Changing a minibinder against restriction endonuclease subunit R

The starting design is a 64-residue minibinder that lays its first helix across a helix and neighboring strands of restriction endonuclease subunit R from Bacteroidota. All complexes described here are computer models, and all outcomes are predictions drawn from them rather than measurements.

Target: MQRLNFPDYQFRFKSSENKPYIFDIIRKKFVVLQPEEWVRQHVIHFLIAHNYPISLISIEKKLTLNGLTKRYDIVVYLPDGRLFLLVECKAPEVEITQEVFDQIARYNLTLKANNLMVTNGLQHFFCQIDYTNQHFLFLKQVPFFPKTSS

Starting binder: MSDDFDDEATWIEVYAGAWVLMKFGGLDASEFKLVSFRDMRELARLYQAGDRERMDALLRRLRR

Co-folded model of the target and the binder:
């Protein structure tokens, strides 16, 4: 697989029926290894390395709002169930175009996630969205996962 | 133009501005710490109009 702009992580691989598989530590199963999946698996390890709680990370989550169903690559929740981070993963050969952002806009109109990560594994974009004050905050790295007040 | 950011067309324009900033904003988009929805829309509109001079001027202003 192509080297990505992430640290090296330890992955588990297997071959089955002449197809490569990679172990997904969130879904706890082997999934078919393809270029976009390679990016997604790197993002999973990246989030965990940045202290994102494993139990709050969802992979290929289907969300239905106003009769529309969209499957998101990675969704991270707050402990209270609100959406914290949406991640859109693309294969490394895919340029992040305006159409990628149009897609995110349409679904985020109703989801109103406060944090976005968009990546093809080579370029990473991070931002926070403040709907009340109506601005984006662009970040150099993934947003910090907030500590619970307890 | 409406500034109702619950409207789909307006919201798409805001996200198009974010893409413009990513593509044309220089080496590191994080140099643009805080950018309003209104400025995102203006970036998108200037890009669509082909007004590269005003687009570049706006990008320079946003790099505070």
């Amino acid at each position: 697989m192509q080297r990505l702009n992430f640290p090296d992580y330890q992955f588990r691989f297997k071959s089955s029926e002449n197809k490569p598989y990679i172990f997904d530590i969130i879904r706890k199963k082997f999934v078919v290894l393809q270029p976009e999946e390679w990016v997604r698996q790197h993002v999973i390890h990246f989030l965990i390395a940045h202290n994102y709680p494993i139990s709050l990370i969802s992979i290929e989550k289907k969300l239905t709002l106003n009769g529309l169903t969209k499957r998101y690559d990675i969704v991270v929740y707050l402990p209270d169930g609100r959406l914290f981070l949406l991640v859109e993963c693309k294969a490394p050969e895919v340029e992040i175009t305006q159409e990628v952002f149009d897609q995110i806009a349409r679904y985020n109109l109703t989801l109103k996630a406060n944090n976005l990560m968009v990546t093809n594994g080579l370029q990473h974009f991070f931002c926070q969205i403040d709907y009340t004050n109506q601005h984006f905050l662009f970040l150099k790295q993934v947003p910090f996962f907030p500590k619970t007040s307890s | 133009m409406s500034d109702d950011f619950d409207d789909e067309a307006t919201w798409i324009e805001v996200y198009a501005g974010a893409w413009v900033l990513m593509k044309f904003g220089g080496l590191d988009a994080s140099e643009f710490k805080l950018v309003s929805f209104r400025d995102m829309r203006e970036l998108a509109r200037l890009y669509q109009a082909g007004d590269r001079e005003r687009m570049d001027a706006l990008l320079r202003r946003l790099r505070r």

Binder Y15, W19 and M22 gather around target F101, flanked by salt bridges from binder E8 to target R106 and binder K23 to target E95. A short binder strand and its neighbors form backbone hydrogen bonds with target Q134, F136 and F138. Each candidate makes changes to the best binder so far, called the incumbent, and is compared with it.

1. What does I12V+Y15I+D28Y do? Binder I12 touches target R106, and D28 grazes target K140. Binder Y15 nestles among target F101, I104, A105, L116 and F136 and hydrogen-bonds to N108. Result: The candidate ranks far worse. V12 adds target D102, Y28 has no steady partner, and I15 loses target I104, L116 and N108. Isoleucine may be too short for this pocket, though its effect is not isolated.

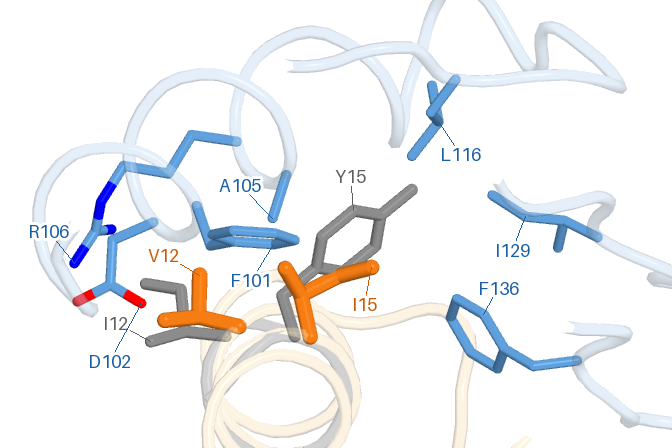
Y15I and I12V near target F101, R106 and F136, with old side chains gray, new ones orange and target residues blue. Only one of the repeated predictions is pictured each time, with dashes for its possible hydrogen bonds; the text counts only contacts that most of the models share.

2. How does I12V+F37H fare? Binder I12 rests on target R106. F37, in the binder's second helix, contacts target I129, Y131, Q134, H135 and F136. Result: The pair is expected to hurt. V12 only brushes the target, while H37 keeps the backbone bond to target Q134 but loses I129 and Y131. Reduced packing at position 12 or added polarity at 37 could be responsible.

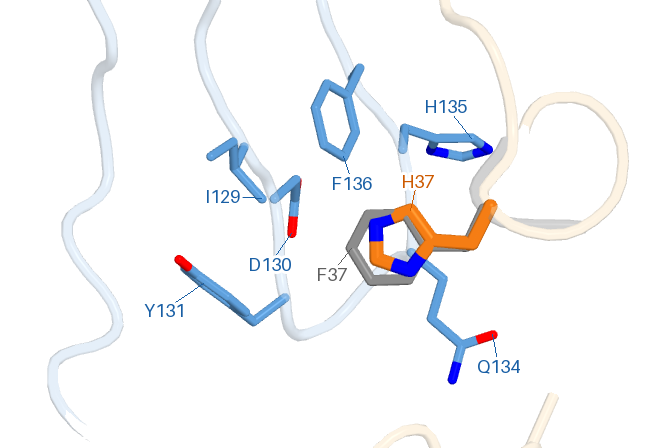
F37H beside target I129, Y131, Q134 and F136.

3. What follows from E8R+Y15D+F32L? Binder E8 pairs with target R106, Y15 fills the pocket beside target F101, and loop residue F32 skims target F138. Result: This ranks far worse, with no reliable placement of the binder. Burying aspartate among nonpolar side chains is a plausible cost, as is setting arginine against target R106.

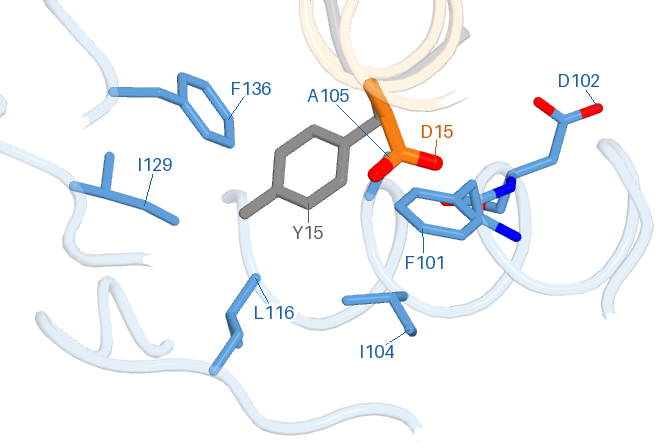
Y15D laid onto the earlier design's pose, near target F101, I104, L116 and F136.

4. What about W19L+D28Y+A29M? Binder W19 lies against target T97, Q98 and F101 and hydrogen-bonds to the backbone of I96. Binder D28 and A29 lightly touch target K140 and F138, respectively. Result: The set is computed to be strongly unfavorable. M29 reaches target F125 and F138, while Y28 makes no lasting contact. L19 keeps tryptophan's packing partners but lacks its ring NH, so the missing hydrogen bond may contribute.

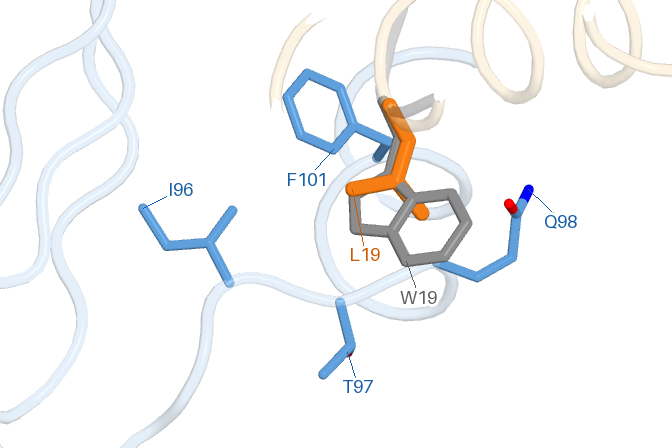
W19L with target I96, T97, Q98 and F101.

5. Where does F5K+A16N+M40I rank? Binder F5 touches target Q134, A16 meets target Q98, and M40 reaches from the second helix to target F136 and F138. Result: It ranks far worse. N16 hydrogen-bonds to target Q98 and D102, and I40 keeps both phenylalanines, but K5 disengages. Contacts along the first helix shift, with binder Y15 leaving target F136, which may outweigh the new bonds.

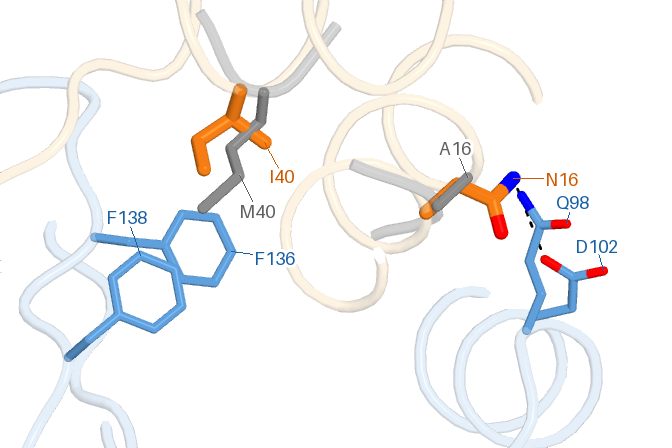
M40I and A16N with target Q98, D102, F136 and F138.

6. What is the effect of E8R+A16V+F37L? Binder E8 forms the salt bridge to target R106, A16 sits against target Q98, and F37 covers the patch around target Y131 and Q134. Result: These changes are expected to hurt badly. No dependable bound arrangement emerges, so contacts cannot explain the loss. Repulsion from target R106 and crowding at binder position 16 are possibilities.

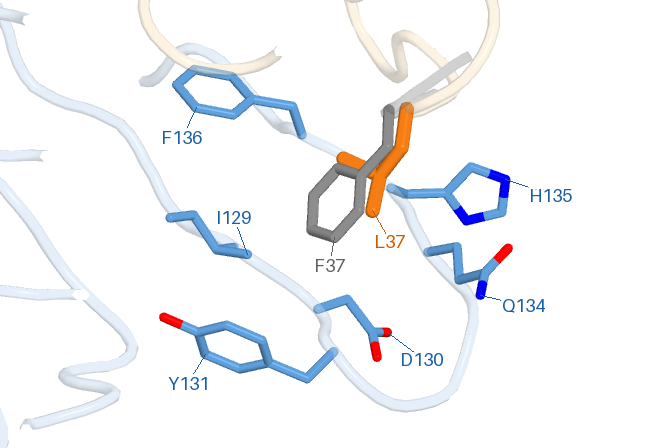
F37L near target I129, Y131, Q134 and F136.

7. How does L21I+A29L+F37V compare? Binder L21 leans on target F138, which A29 only grazes, and F37 spreads over target I129, Y131 and Q134 through F136. Result: The candidate ranks better and becomes the incumbent, carrying all three changes forward. I21 keeps target F138, L29 gains target F125, and V37 retains only target Q134, backbone bond included. The backbone bond to target F138 passes from binder K33 to F32, and binder A18 and F32 now pack against that ring. Better cover of target F125 and F138 may explain the gain, though no change earns credit alone.

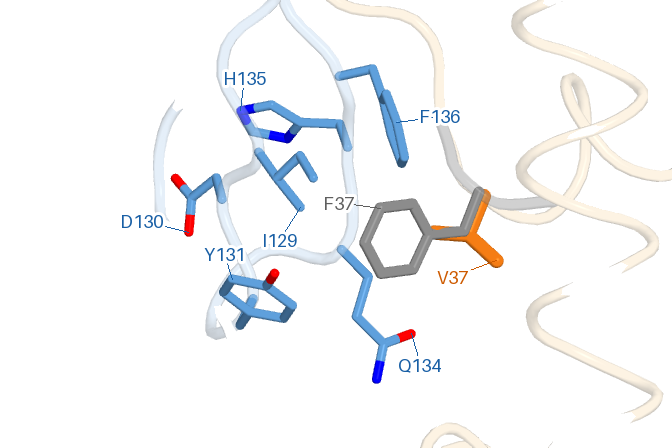
F37V near target I129, Y131, Q134 and F136.

8. What happens with M22Q+D28S? Binder M22 contacts target I96, F101 and F125, and in this incumbent D28 forms a salt bridge with target K140. Result: The pair is computed to be very unfavorable. Q22 loses target I96, and S28 holds no steady contact. A polar amide on a nonpolar patch and the loss of the charge pair could both matter.

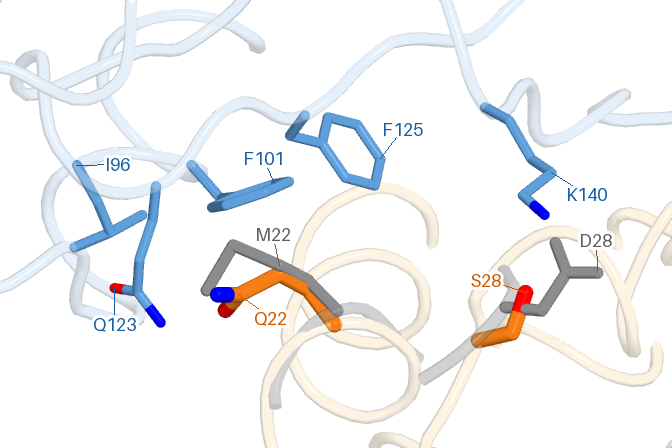
M22Q and D28S with target I96, F101, F125 and K140.

9. What does W19N+I21V bring? Binder W19 bonds to the backbone of target I96 and covers T97, Q98 and F101, while binder I21 touches target F138. Result: It ranks far worse, and the binder's position is uncertain. Both side chains shrink, and asparagine probably cannot match tryptophan's reach or broad packing face.

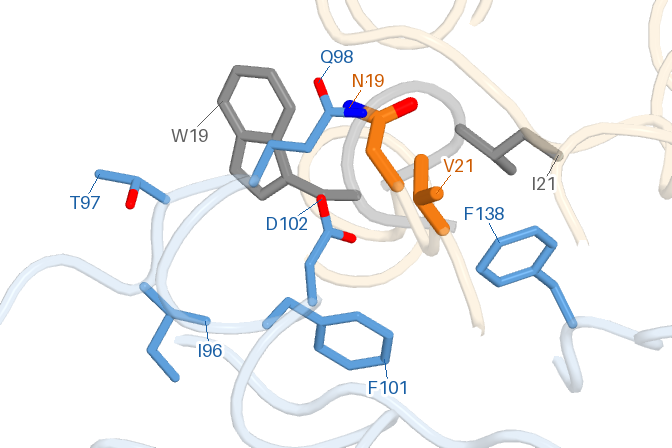
W19N and I21V with target I96, Q98, F101 and F138.

10. How does Y15M+A16G turn out? Binder Y15 occupies the nonpolar pocket and bonds to target N108, and A16 touches target Q98. Result: It ranks about the same, so the incumbent stays. M15 contacts target F101, A105, L116 and F136 without the hydrogen bond. G16 scarcely meets target Q98, which gains a hydrogen bond from binder Q48. Flexible methionine reaches target L116 where isoleucine does not, suggesting that filling the pocket matters more than the hydroxyl.

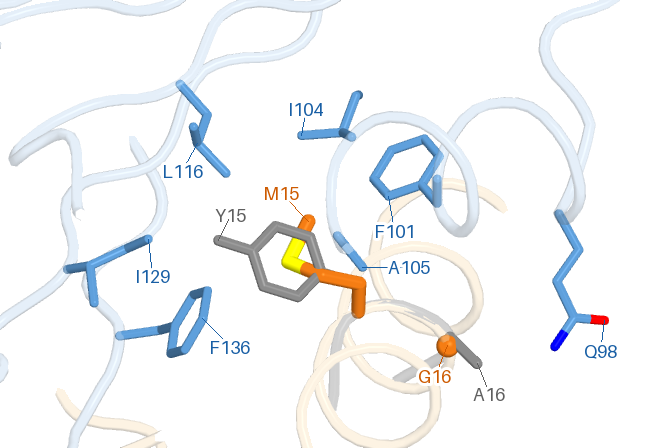
Y15M and A16G with target Q98, F101, L116 and F136.

11. What comes of D6W+W19H? Binder loop residue D6 now just brushes target L109, and W19 supplies the hydrogen bond to target I96. Result: The combination is expected to hurt greatly. W6 packs against target Y131, Q134 and F136 and bonds to the Y131 backbone. H19 keeps target T97, Q98 and F101 but loses the I96 bond, again hinting that tryptophan's size and donor position matter.

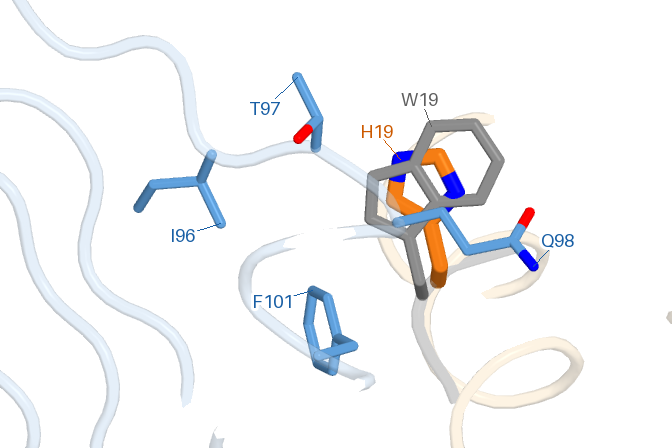
W19H with target I96, T97, Q98 and F101.

12. Where does D6T+K23R+L29A land? Binder D6 skims target L109, K23 pairs with target E95, and L29 rests on target F125. Result: It ranks far worse, yielding no trustworthy model of the complex. Arginine preserves the positive charge, so removing leucine's packing is a reasonable suspect, but the cause is unresolved.

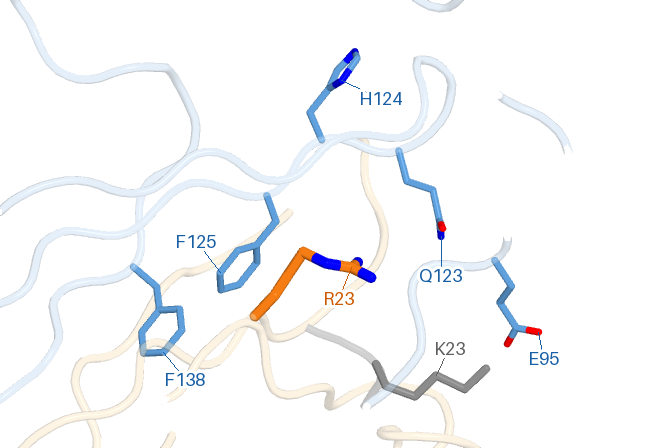
K23R laid onto the earlier design's pose, with target E95, Q123 and F125.

13. What about V35A+Y47W? In the binder's strand, V35 shares a backbone bond with target F136 and touches F138. Binder Y47, in the second helix, grazes target Q98. Result: The pair is computed to be highly unfavorable. A35 keeps both contacts and W47 hydrogen-bonds to target Q98, but binder S30 loses target L139 and binder F32 loses its bond and packing with target F138. Valine may help support that loop.

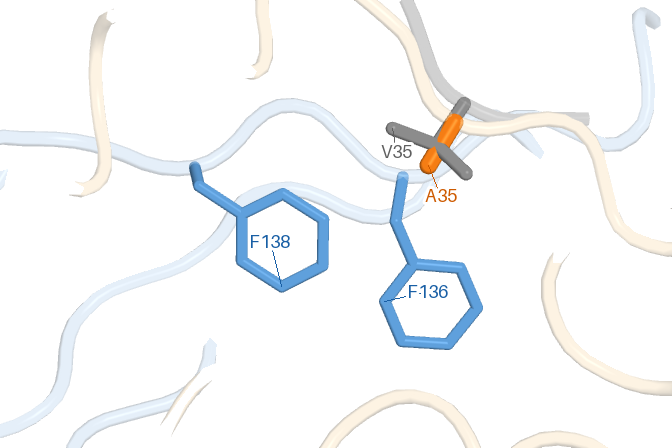
V35A beside target F136 and F138.

14. How does E8D+L34Y fare? Binder E8 pairs with target R106, and strand residue L34 lies against target H135. Result: The changes are computed to be roughly neutral and are not kept. D8 trades the salt bridge for contact with target L109. Y34 keeps target H135 and adds L137 and a backbone bond to F136. Either the bridge matters little or the strand's gains offset its loss.

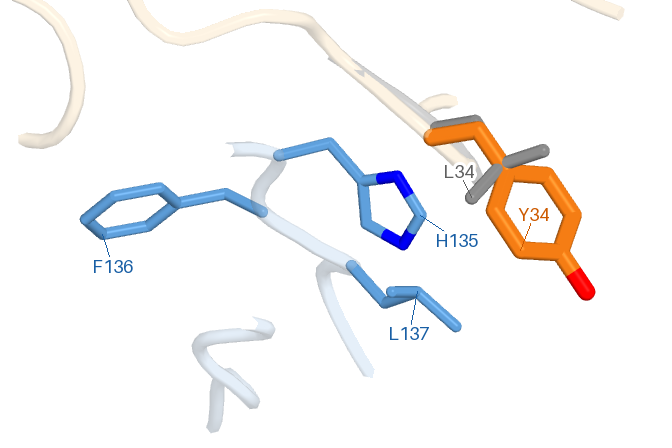
L34Y beside target H135, F136 and L137.

15. What does Y15K+S30T do? Binder Y15 sits in the pocket between target F101 and F136, and loop residue S30 touches target L139 and K140. Result: The candidate ranks far worse and cannot be placed with confidence. As with aspartate, a charge at position 15 probably suits the nonpolar pocket poorly, although S30T may contribute.

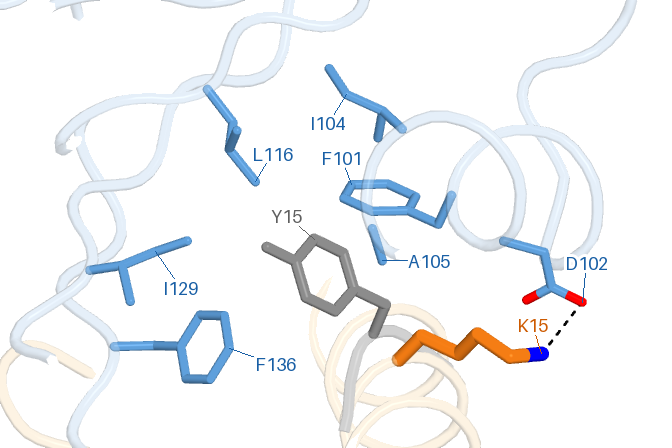
Y15K near target F101, I104, L116 and F136.

16. What is the effect of I12P+A18L? In the binder's first helix, I12 touches target R106, and A18 meets target F101 and F138. Result: Together they are expected to hurt severely. L18 adds target F125, C127 and F136, but P12 makes only glancing contact, binder E8 loses target R106, and binder Y15 loses target F136. Proline likely disturbs the helix, and leucine may overfill a tight space.

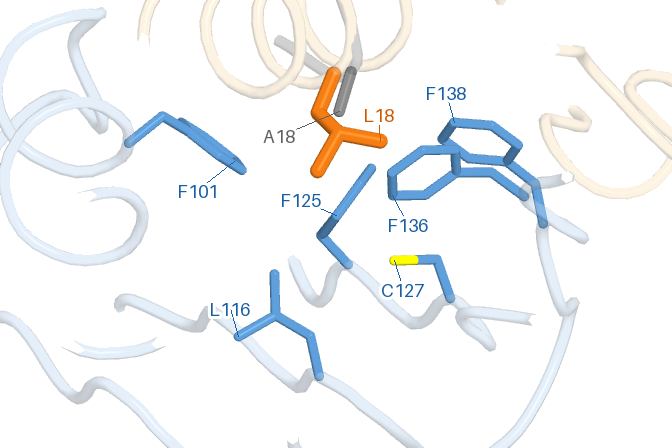
A18L among target F101, F125, C127, F136 and F138.

17. How does A16L+M22R compare? Binder A16 contacts target Q98, and M22 lies on target I96, F101 and F125. Result: It ranks far worse. Both new residues keep those partners, and R22 adds a hydrogen bond to target Q123. However, binder W19 loses its bond to target I96 and binder Y15 leaves target F101, suggesting that added bulk or charge unsettles the helix's fit.

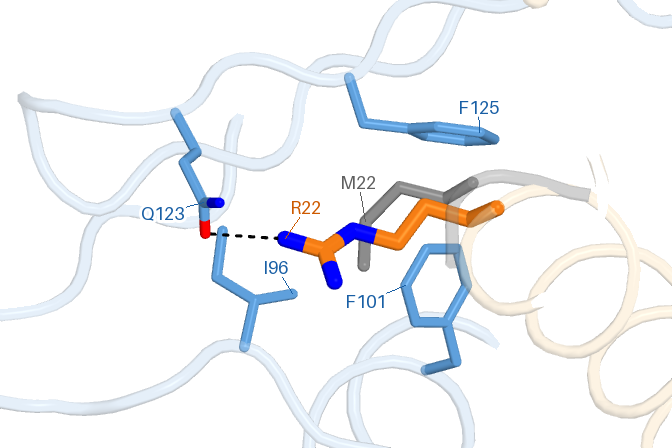
M22R with target I96, F101, Q123 and F125.

18. What happens with K33G+M40L? Binder K33, just before the strand, touches target L137, and M40 contacts target F136 and F138. Result: The pair is expected to help, and both changes enter the incumbent. G33 takes over the backbone bond to target F138 from binder F32, while L40 keeps both phenylalanines. Binder L34 gains target L137, and binder A18 gains target F136. Glycine may ease the strand pairing and leucine may fit the rings more snugly, but their effects are not separated.

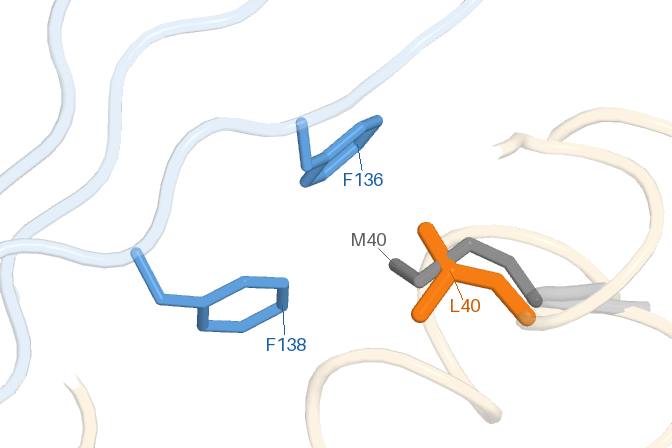
M40L beside target F136 and F138.

The best design overall is candidate 18, which carries L21I+A29L+K33G+F37V+M40L. It ranks far better than the start, and its interface is predicted with confidence.

Final binder: MSDDFDDEATWIEVYAGAWVIMKFGGLDLSEFGLVSVRDLRELARLYQAGDRERMDALLRRLRR

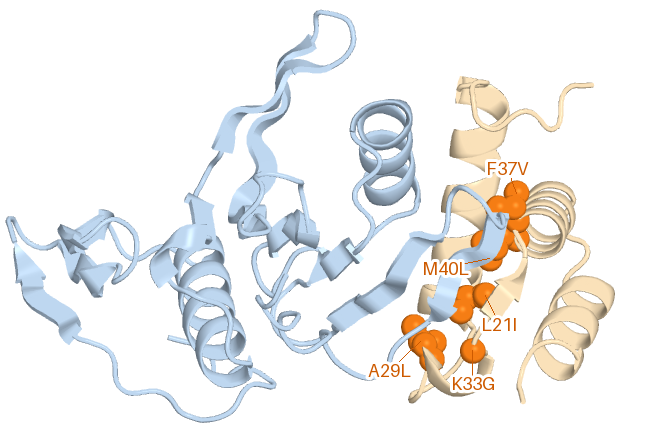
The whole final complex, with the target pale blue, the binder pale orange and side chains that differ from the start as orange spheres.

What does this target want from a binder? The predictions favor nonpolar cover over target F101, F125, F136 and F138. On the binder's first helix, that means tryptophan at 19, bonded to the backbone of target I96, methionine at 22, and a long, uncharged side chain at 15, either tyrosine or, alongside A16G, methionine. Small residues at 16 and 18 appear to let the helix sit close.

They also favor backbone pairing with target Q134, F136 and F138, supplied by binder V37, V35 and G33, with aliphatic I21, L29 and L40 packing nearby. At the edges, the best design keeps salt bridges to target R106 and E95, although the first seems replaceable.

The predictions argue against charge at binder position 15, polar residues at 22, smaller ones at 19 or 35, bulk at 16 or 18, arginine at 8 and proline within the first helix. Because every candidate combines changes, these preferences are inferences. Extra hydrogen bonds or contacts do not ensure stronger predicted binding when the central packing is disturbed.